The starting design is a 93-residue helical minibinder against a nuclear transport factor 2 family protein from Mycobacteriales.

Target sequence: MTSISAQVHTDVAQLYSRHMRAMDEGRVTDWTADFTDSATFTTNARPDTQEGRCNIATEARDAANKLRDSGDRRRHCLTNLELCYVDGDTTRLRADSYAVVVRTPQGGPSAVEFLCTCTDYLVFEAGRWSIERRVVQRDDLPRLPTEGAI

Starting design: SEEKIKEAAKEFLIALKEFKKNPASEKAWRNLVKAIMQFAEEVGFSSEQLDAVYRKVSKAYDEEKKKEKFDAEKLVEVQLEAYEEIKKVLEER

The predicted pose of the binder on its target:
Amino acid sequence: MTSISAQVHTDVAQLYSRHMRAMDEGRVTDWTADFTDSATFTTNARPDTQEGRCNIATEARDAANKLRDSGDRRRHCLTNLELCYVDGDTTRLRADSYAVVVRTPQGGPSAVEFLCTCTDYLVFEAGRWSIERRVVQRDDLPRLPTEGAI
Amino acid sequence: SEEKIKEAAKEFLIALKEFKKNPASEKAWRNLVKAIMQFAEEVGFSSEQLDAVYRKVSKAYDEEKKKEKFDAEKLVEVQLEAYEEIKKVLEER
């Protein structure tokens, strides 16, 4: 049995902390650098899977620009991080988590905008963990088919 | 690579043609934006340069959506202008 070491857990937690802060601060290039070149991003909030780092970055730029134009602040609070190796391969992880997305209009109260479930598949490349596949589901929308259903 | 640059340029022109066929389609516009961004990426634009390209085309679209008469030809011109600017950077390398 190959359990997740404290070091691997810490490395991934730090990755997500920097990753979510980059998104919240509109640093799209830093956020995008955490994906592999061929990464995919699927969400029940959009009809199409985004294929490739450049496409993922372009959608993120759109979201960041809209947020900036609104004047609101948004925070992605990642919690309940659970890691396991994929098929016993210590260079591949499945990461499950929740994202509590808090939005604060200028001059108004903070409120939970979305609660999301996140499943990422990570690969270890060039001395770091990178996101190869991301599935994010907003709880307020119809669910995607289960992961096993392809 | 030079082959990936040529492929990205071709995909941009295809996406432009598709937008012209259905300029009311937000999906056709999003695909066109993705194509120009991929082209800029393959040419080797920095993060700052990529942001500038995106802001140029996105601002134009947002402004046209606010108008009572949507002018698709203005949006085509903005995309072609961005495309030619990217080509000039490629030629200067």
């Amino acid at each position: 049995m190959t359990s997740i070491s404290a070091q691997v857990h810490t490395d991934v937690a730090q990755l997500y902390s920097r990753h979510m802060r980059a998104m919240d601060e509109g640093r799209v290039t830093d956020w995008t650098a955490d994906f592999t070149d061929s990464a995919t991003f699927t969400t029940n909030a959009r009809p199409d899977t985004q294929e490739g780092r450049c496409n993922i970055a372009t959608e993120a730029r759109d979201a960041a620009n809209k947020l900036r134009d609104s004047g609101d602040r948004r925070r992605h609070c990642l919690t309940n991080l659970e890691l396991c190796y994929v098929d016993g391969d210590t260079t591949r992880l499945r990461a499950d988590s929740y994202a509590v997305v808090v939005r604060t209009p200028q001059g108004g109260p903070s409120a939970v905008e979305f609660l999301c479930t996140c499943t990422d598949y990570l690969v270890f490349e060039a001395g770091r963990w990178s996101i190869e596949r991301r599935v994010v589901q907003r709880d307020d929308l119809p669910r995607l088919p289960t992961e096993g259903a392809i | 690579s030079e082959e990936k640059i040529k492929e990205a340029a071709k995909e941009f022109l295809i996406a432009l043609k598709e937008f012209k066929k259905n300029p009311a389609s937000e999906k056709a516009w999003r695909n066109l934006v993705k194509a120009i961004m991929q082209f800029a990426e393959e040419v080797g634009f920095s993060s700052e340069q990529l942001d500038a390209v995106y802001r140029k085309v996105s601002k134009a679209y947002d402004e046209e959506k606010k108008k009572e008469k949507f002018d698709a030809e203005k949006l085509v011109e903005v995309q072609l202008e961005a495309y030619e600017e990217i080509k000039k950077v490629l030629e200067e390398r």

All structures and binding changes described here come from computation, not measurement.

The binder rests on the target through helices 2 and 3. On helix 2, K27 and K34 form salt bridges with target D48 and E59, M37 lies against target R61, and Q38 and E41 meet target C54. On helix 3, S47 touches target T29, D51 pairs with target R61, and Y54 spreads across target T58, R61, D62 and N65.

## Round 1

Q: What do K34Q, M37L and D51E do together?

A: The predicted effect is strongly negative. No reliable placement on the target emerges. Glutamine lacks the charge that paired K34 with target E59, and the other substitutions alter both side chains' fit to target R61, so any could be responsible.

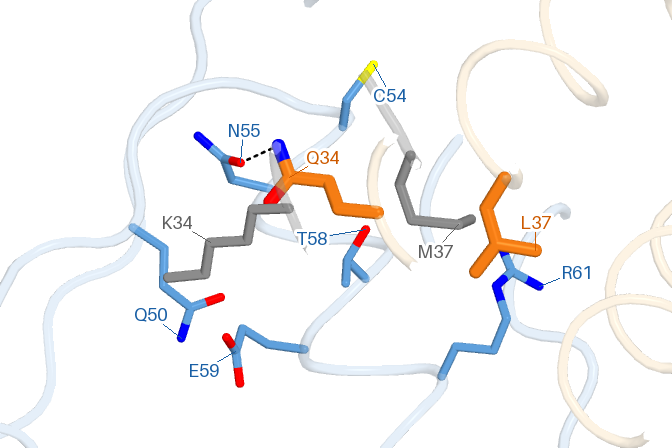
K34Q and M37L near target Q50, E59 and R61, with old side chains gray, new ones orange and target residues blue. These views use one predicted model apiece and draw its polar contacts as dashes; the discussion ignores those that don't recur across predictions.

## Round 2

Q: How does R55H, on helix 3, fare alone?

A: It gives a far poorer predicted binder, with no dependable docking. Binder R55 only grazes target N65 beforehand, so its contacts do not explain the drop.

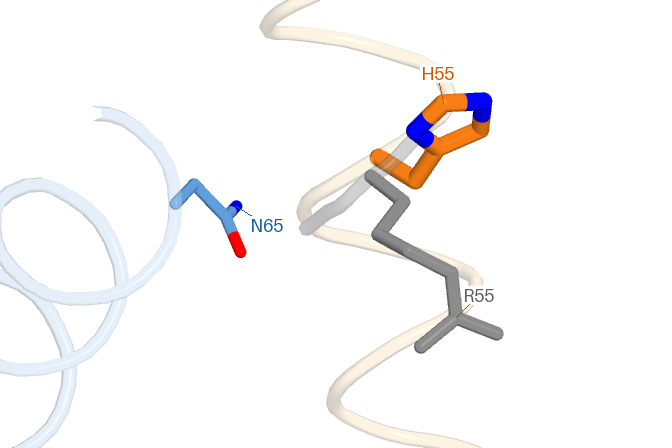
R55H beside target N65.

## Round 3

Q: What follows from E7K, M37E and Y54S?

A: The variant underperforms badly in silico, and its position is uncertain. Binder E7, on helix 1, has no lasting contact to lose. M37E puts charge on a nonpolar contact, and Y54S removes a broad ring whose hydroxyl can hydrogen-bond; the tyrosine's bonding partner was target D62. Their effects cannot be separated.

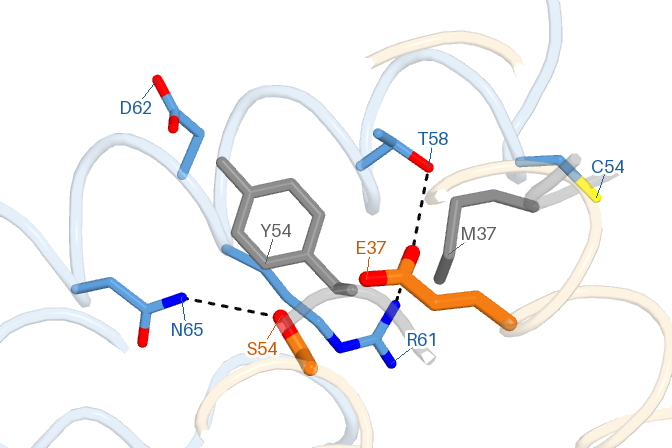
Y54S and M37E with target T58, R61, D62 and N65.

## Round 4

Q: How do K27E, V33T and Y54D compare with the start?

A: They make a much poorer predicted binder, lacking a trustworthy bound model. Binder V33 only brushed target T58, but K27 and Y54 engaged target D48 and D62. Placing acids opposite those acids plausibly causes repulsion.

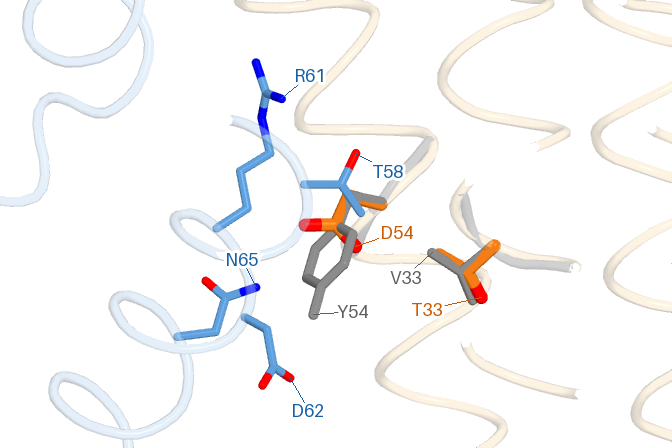
Y54D and V33T, overlaid on the earlier pose, near target T58, R61, D62 and N65.

## Round 5

Q: What does Q38F do on helix 2?

A: The predicted effect is about neutral, and the starting design stays. Phenylalanine lies against target C54 as glutamine did, suggesting some tolerance here. A salt bridge also appears between binder R30 and target D48, without net benefit.

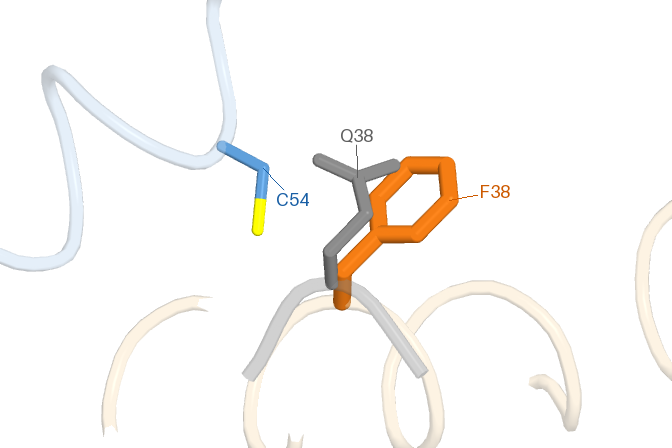
Q38F beside target C54.

## Round 6

Q: What happens with S47Y, D51Q and Y54F, all on helix 3?

A: The design underperforms heavily in silico and finds no convincing placement. S47Y adds bulk by target T29, D51Q removes the charge paired with target R61, and Y54F deletes a hydroxyl near target D62. Each is a possible cost.

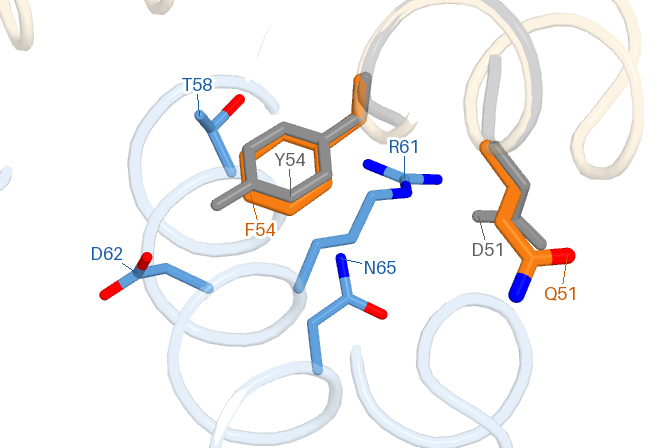
Y54F and D51Q, overlaid on the earlier pose, near target R61, D62 and N65.

## Round 7

Q: How do A28K, S47G and Y54S fare?

A: The result is a better predicted binder and becomes the best design so far. S54 gives up tyrosine's hydrogen bonds to target D62, but still touches target R61 and now hydrogen-bonds to target N65. G47 skims target T29 and R61, while K28 makes no persistent contact.

Elsewhere, binder M37 moves from target R61 to T58, binder L50 meets R61, and binder S58 hydrogen-bonds to target D62. Smaller side chains may let helix 3 settle differently. Y54S also appears in round 3, so the credit belongs to the combination.

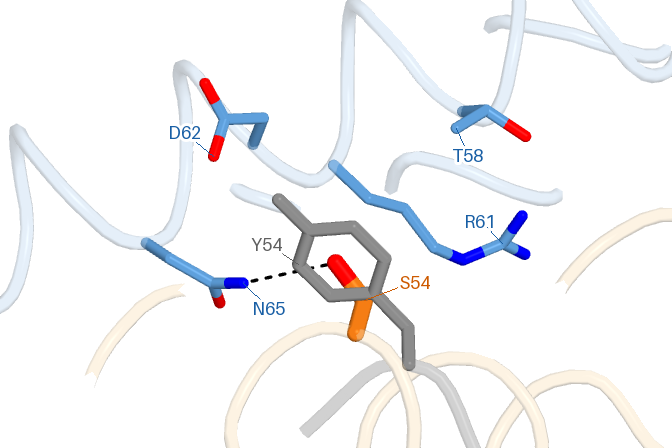
Y54S among target T58, R61, D62 and N65.

## Round 8

Q: What comes of adding R30Y, D51W and S58W?

A: The predicted effect is sharply negative, leaving no credible bound arrangement. Previously, binder R30 and D51 formed salt bridges with target E59 and R61, and binder S58 bonded to target D62. Large aromatics probably suit these polar sites poorly.

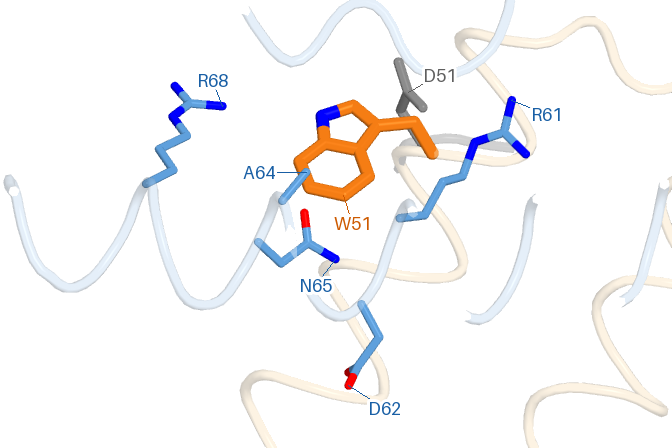
D51W, overlaid on the earlier pose, near target R61, N65 and R68.

## Round 9

Q: What does R55H do in the round 7 design?

A: It outperforms that design in silico and is carried forward. Arginine sat near the similarly positive target R68. Histidine, shorter and mostly neutral, rests against target N65 and R68 and hydrogen-bonds to target D69, probably relieving repulsion. That charge conflict is not seen in the starting design, which may partly explain the contrast with round 2.

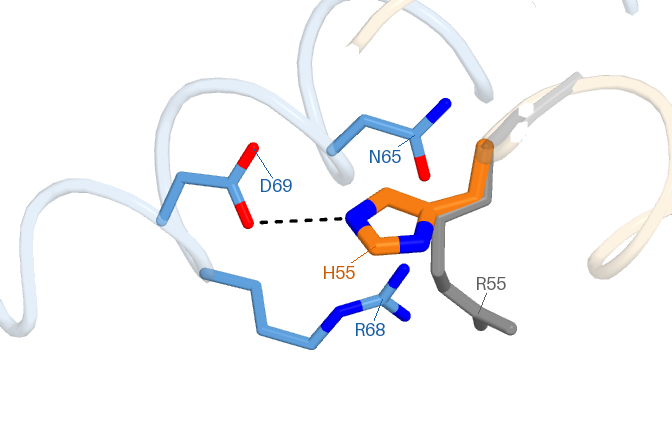
R55H with target N65, R68 and D69.

## Round 10

Q: How do R30K, V33S and E41F, on helix 2, fare?

A: This is a far poorer predicted binder. K30 trades arginine's proximity to target R46 for a salt bridge with target E59, but S33 and F41 lose touch with target T58 and C54. The binder shifts, and its K34 hydrogen-bonds to target N55 instead of Q50. The rearrangement apparently outweighs the new charge pair.

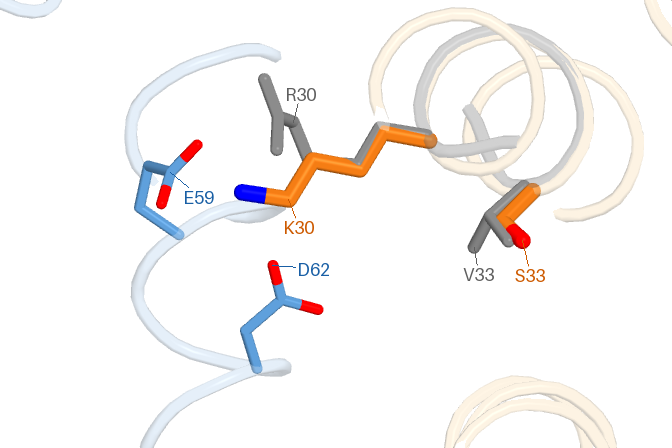
R30K and V33S near target E59 and D62, with the old binder overlaid on the new pose.

## Round 11

Q: What is the effect of L75A, on helix 4?

A: The predicted effect is negative. Neither side chain holds a target contact, yet the backbone of binder S54 loses its hydrogen bond to target N65. Leucine may support the fold that positions helix 3.

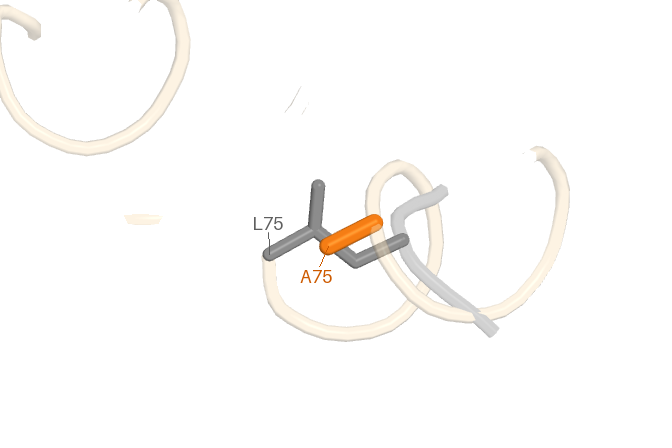
L75A, with no target residue close enough to draw.

## Round 12

Q: What do K28A, E41F and H55R do together?

A: They underperform by a wide margin in silico. Binder position 28 still makes no lasting contact, and F41 keeps touching target C54. R55 loses histidine's contacts and again approaches target R68, while binder K34 leaves target N55 and the S54 backbone bond disappears. Renewed repulsion fits round 9, though E41F may contribute.

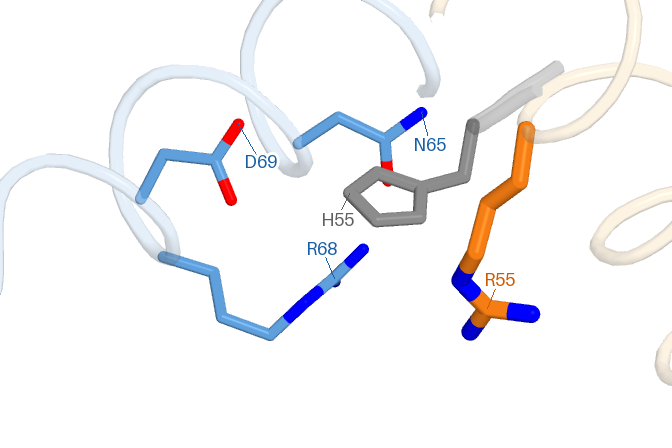
H55R with target N65, R68 and D69.

## Round 13

Q: How does the design respond to V33R, K34R and D51S?

A: It becomes a poorer predicted binder. R33 gains salt bridges with target E59 and D62, but R34 loses the bond to target Q50, and S51 hydrogen-bonds to target R61 and N65 in place of the R61 salt bridge. Binder S54 loses its bonds to target N65, binder E41 leaves target C54, and binder D62 nears target D62. The losses seem to dominate.

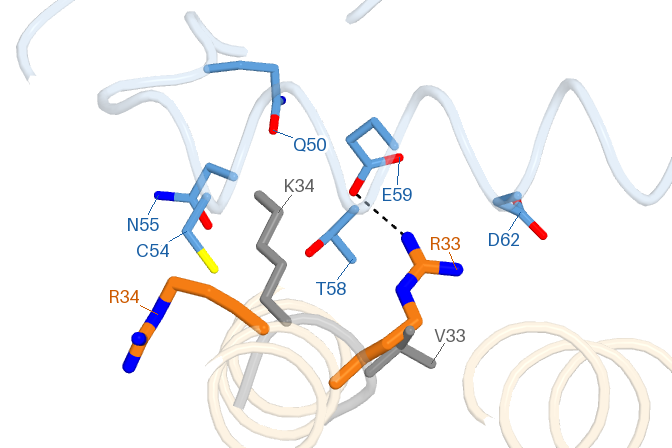
K34R and V33R near target Q50, N55, E59 and D62.

## Round 14

Q: What results from E41D, V53I and V57I?

A: The predicted effect is positive, and all three join the best design so far. D41 lies against target C54 as glutamate did, and neither helix 3 position steadily touches the target before or after. The contacts do not explain the gain; fuller packing within the binder is one possibility.

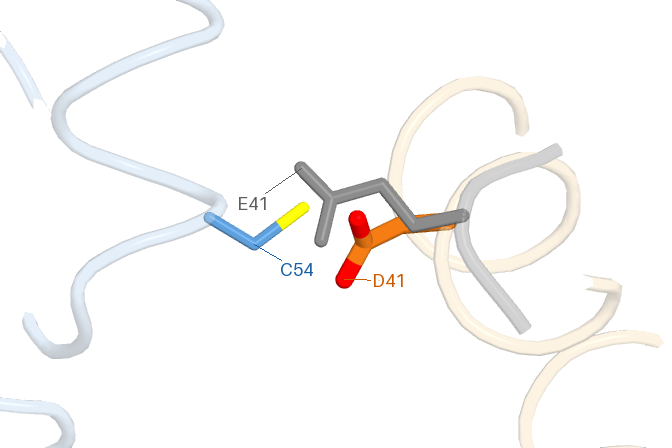
E41D beside target C54.

## Round 15

Q: How do the binder substitutions K34Y, D41A and D62E fare?

A: The variant greatly underperforms in silico. Y34 exchanges lysine's bond to target Q50 for one to E59 and lies across target N55, T58 and E59. A41 loses target C54. Binder E62 keeps the salt bridge with target K66 but sits near the acidic target D62 instead of D69. No single cause is isolated.

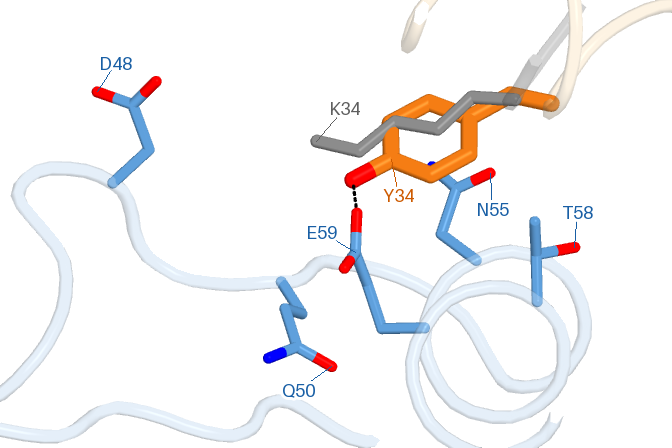
K34Y near target Q50, N55, T58 and E59.

## What the target favors

The overall best is the round 14 design, a far better predicted binder than the start. It carries A28K, E41D, S47G, V53I, Y54S, R55H and V57I.

Final design: SEEKIKEAAKEFLIALKEFKKNPASEKKWRNLVKAIMQFADEVGFSGEQLDAISHKISKAYDEEKKKEKFDAEKLVEVQLEAYEEIKKVLEER

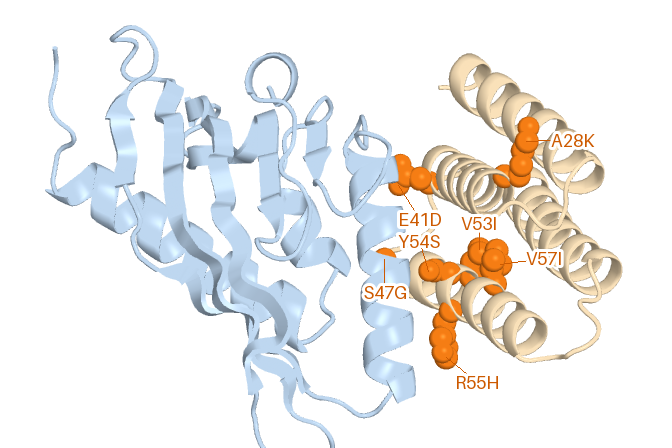
The final complex, with the target pale blue, the binder pale orange and side chains that differ from the start as orange spheres.

On binder helix 3, the predictions favor aspartate at 51 and leucine at 50 against target R61, and an acid at 62 opposite target K66. They favor a small hydrogen-bonding serine at 54 for target N65, when accompanied by G47 and K28. In that setting, histidine at 55 suits target R68 and D69, the only gain traced to one substitution.

On helix 2, they favor keeping K34 for target Q50, M37 for target T58 and aspartate at 41 beside target C54, although these were only varied in groups. Position 38 accepts glutamine or phenylalanine.

The predictions argue against arginine at 55 near target R68 and against trimming binder L75 to alanine. More tentatively, they disfavor new acids facing target D48 or D62, and aromatics at binder positions 34, 41 and 51.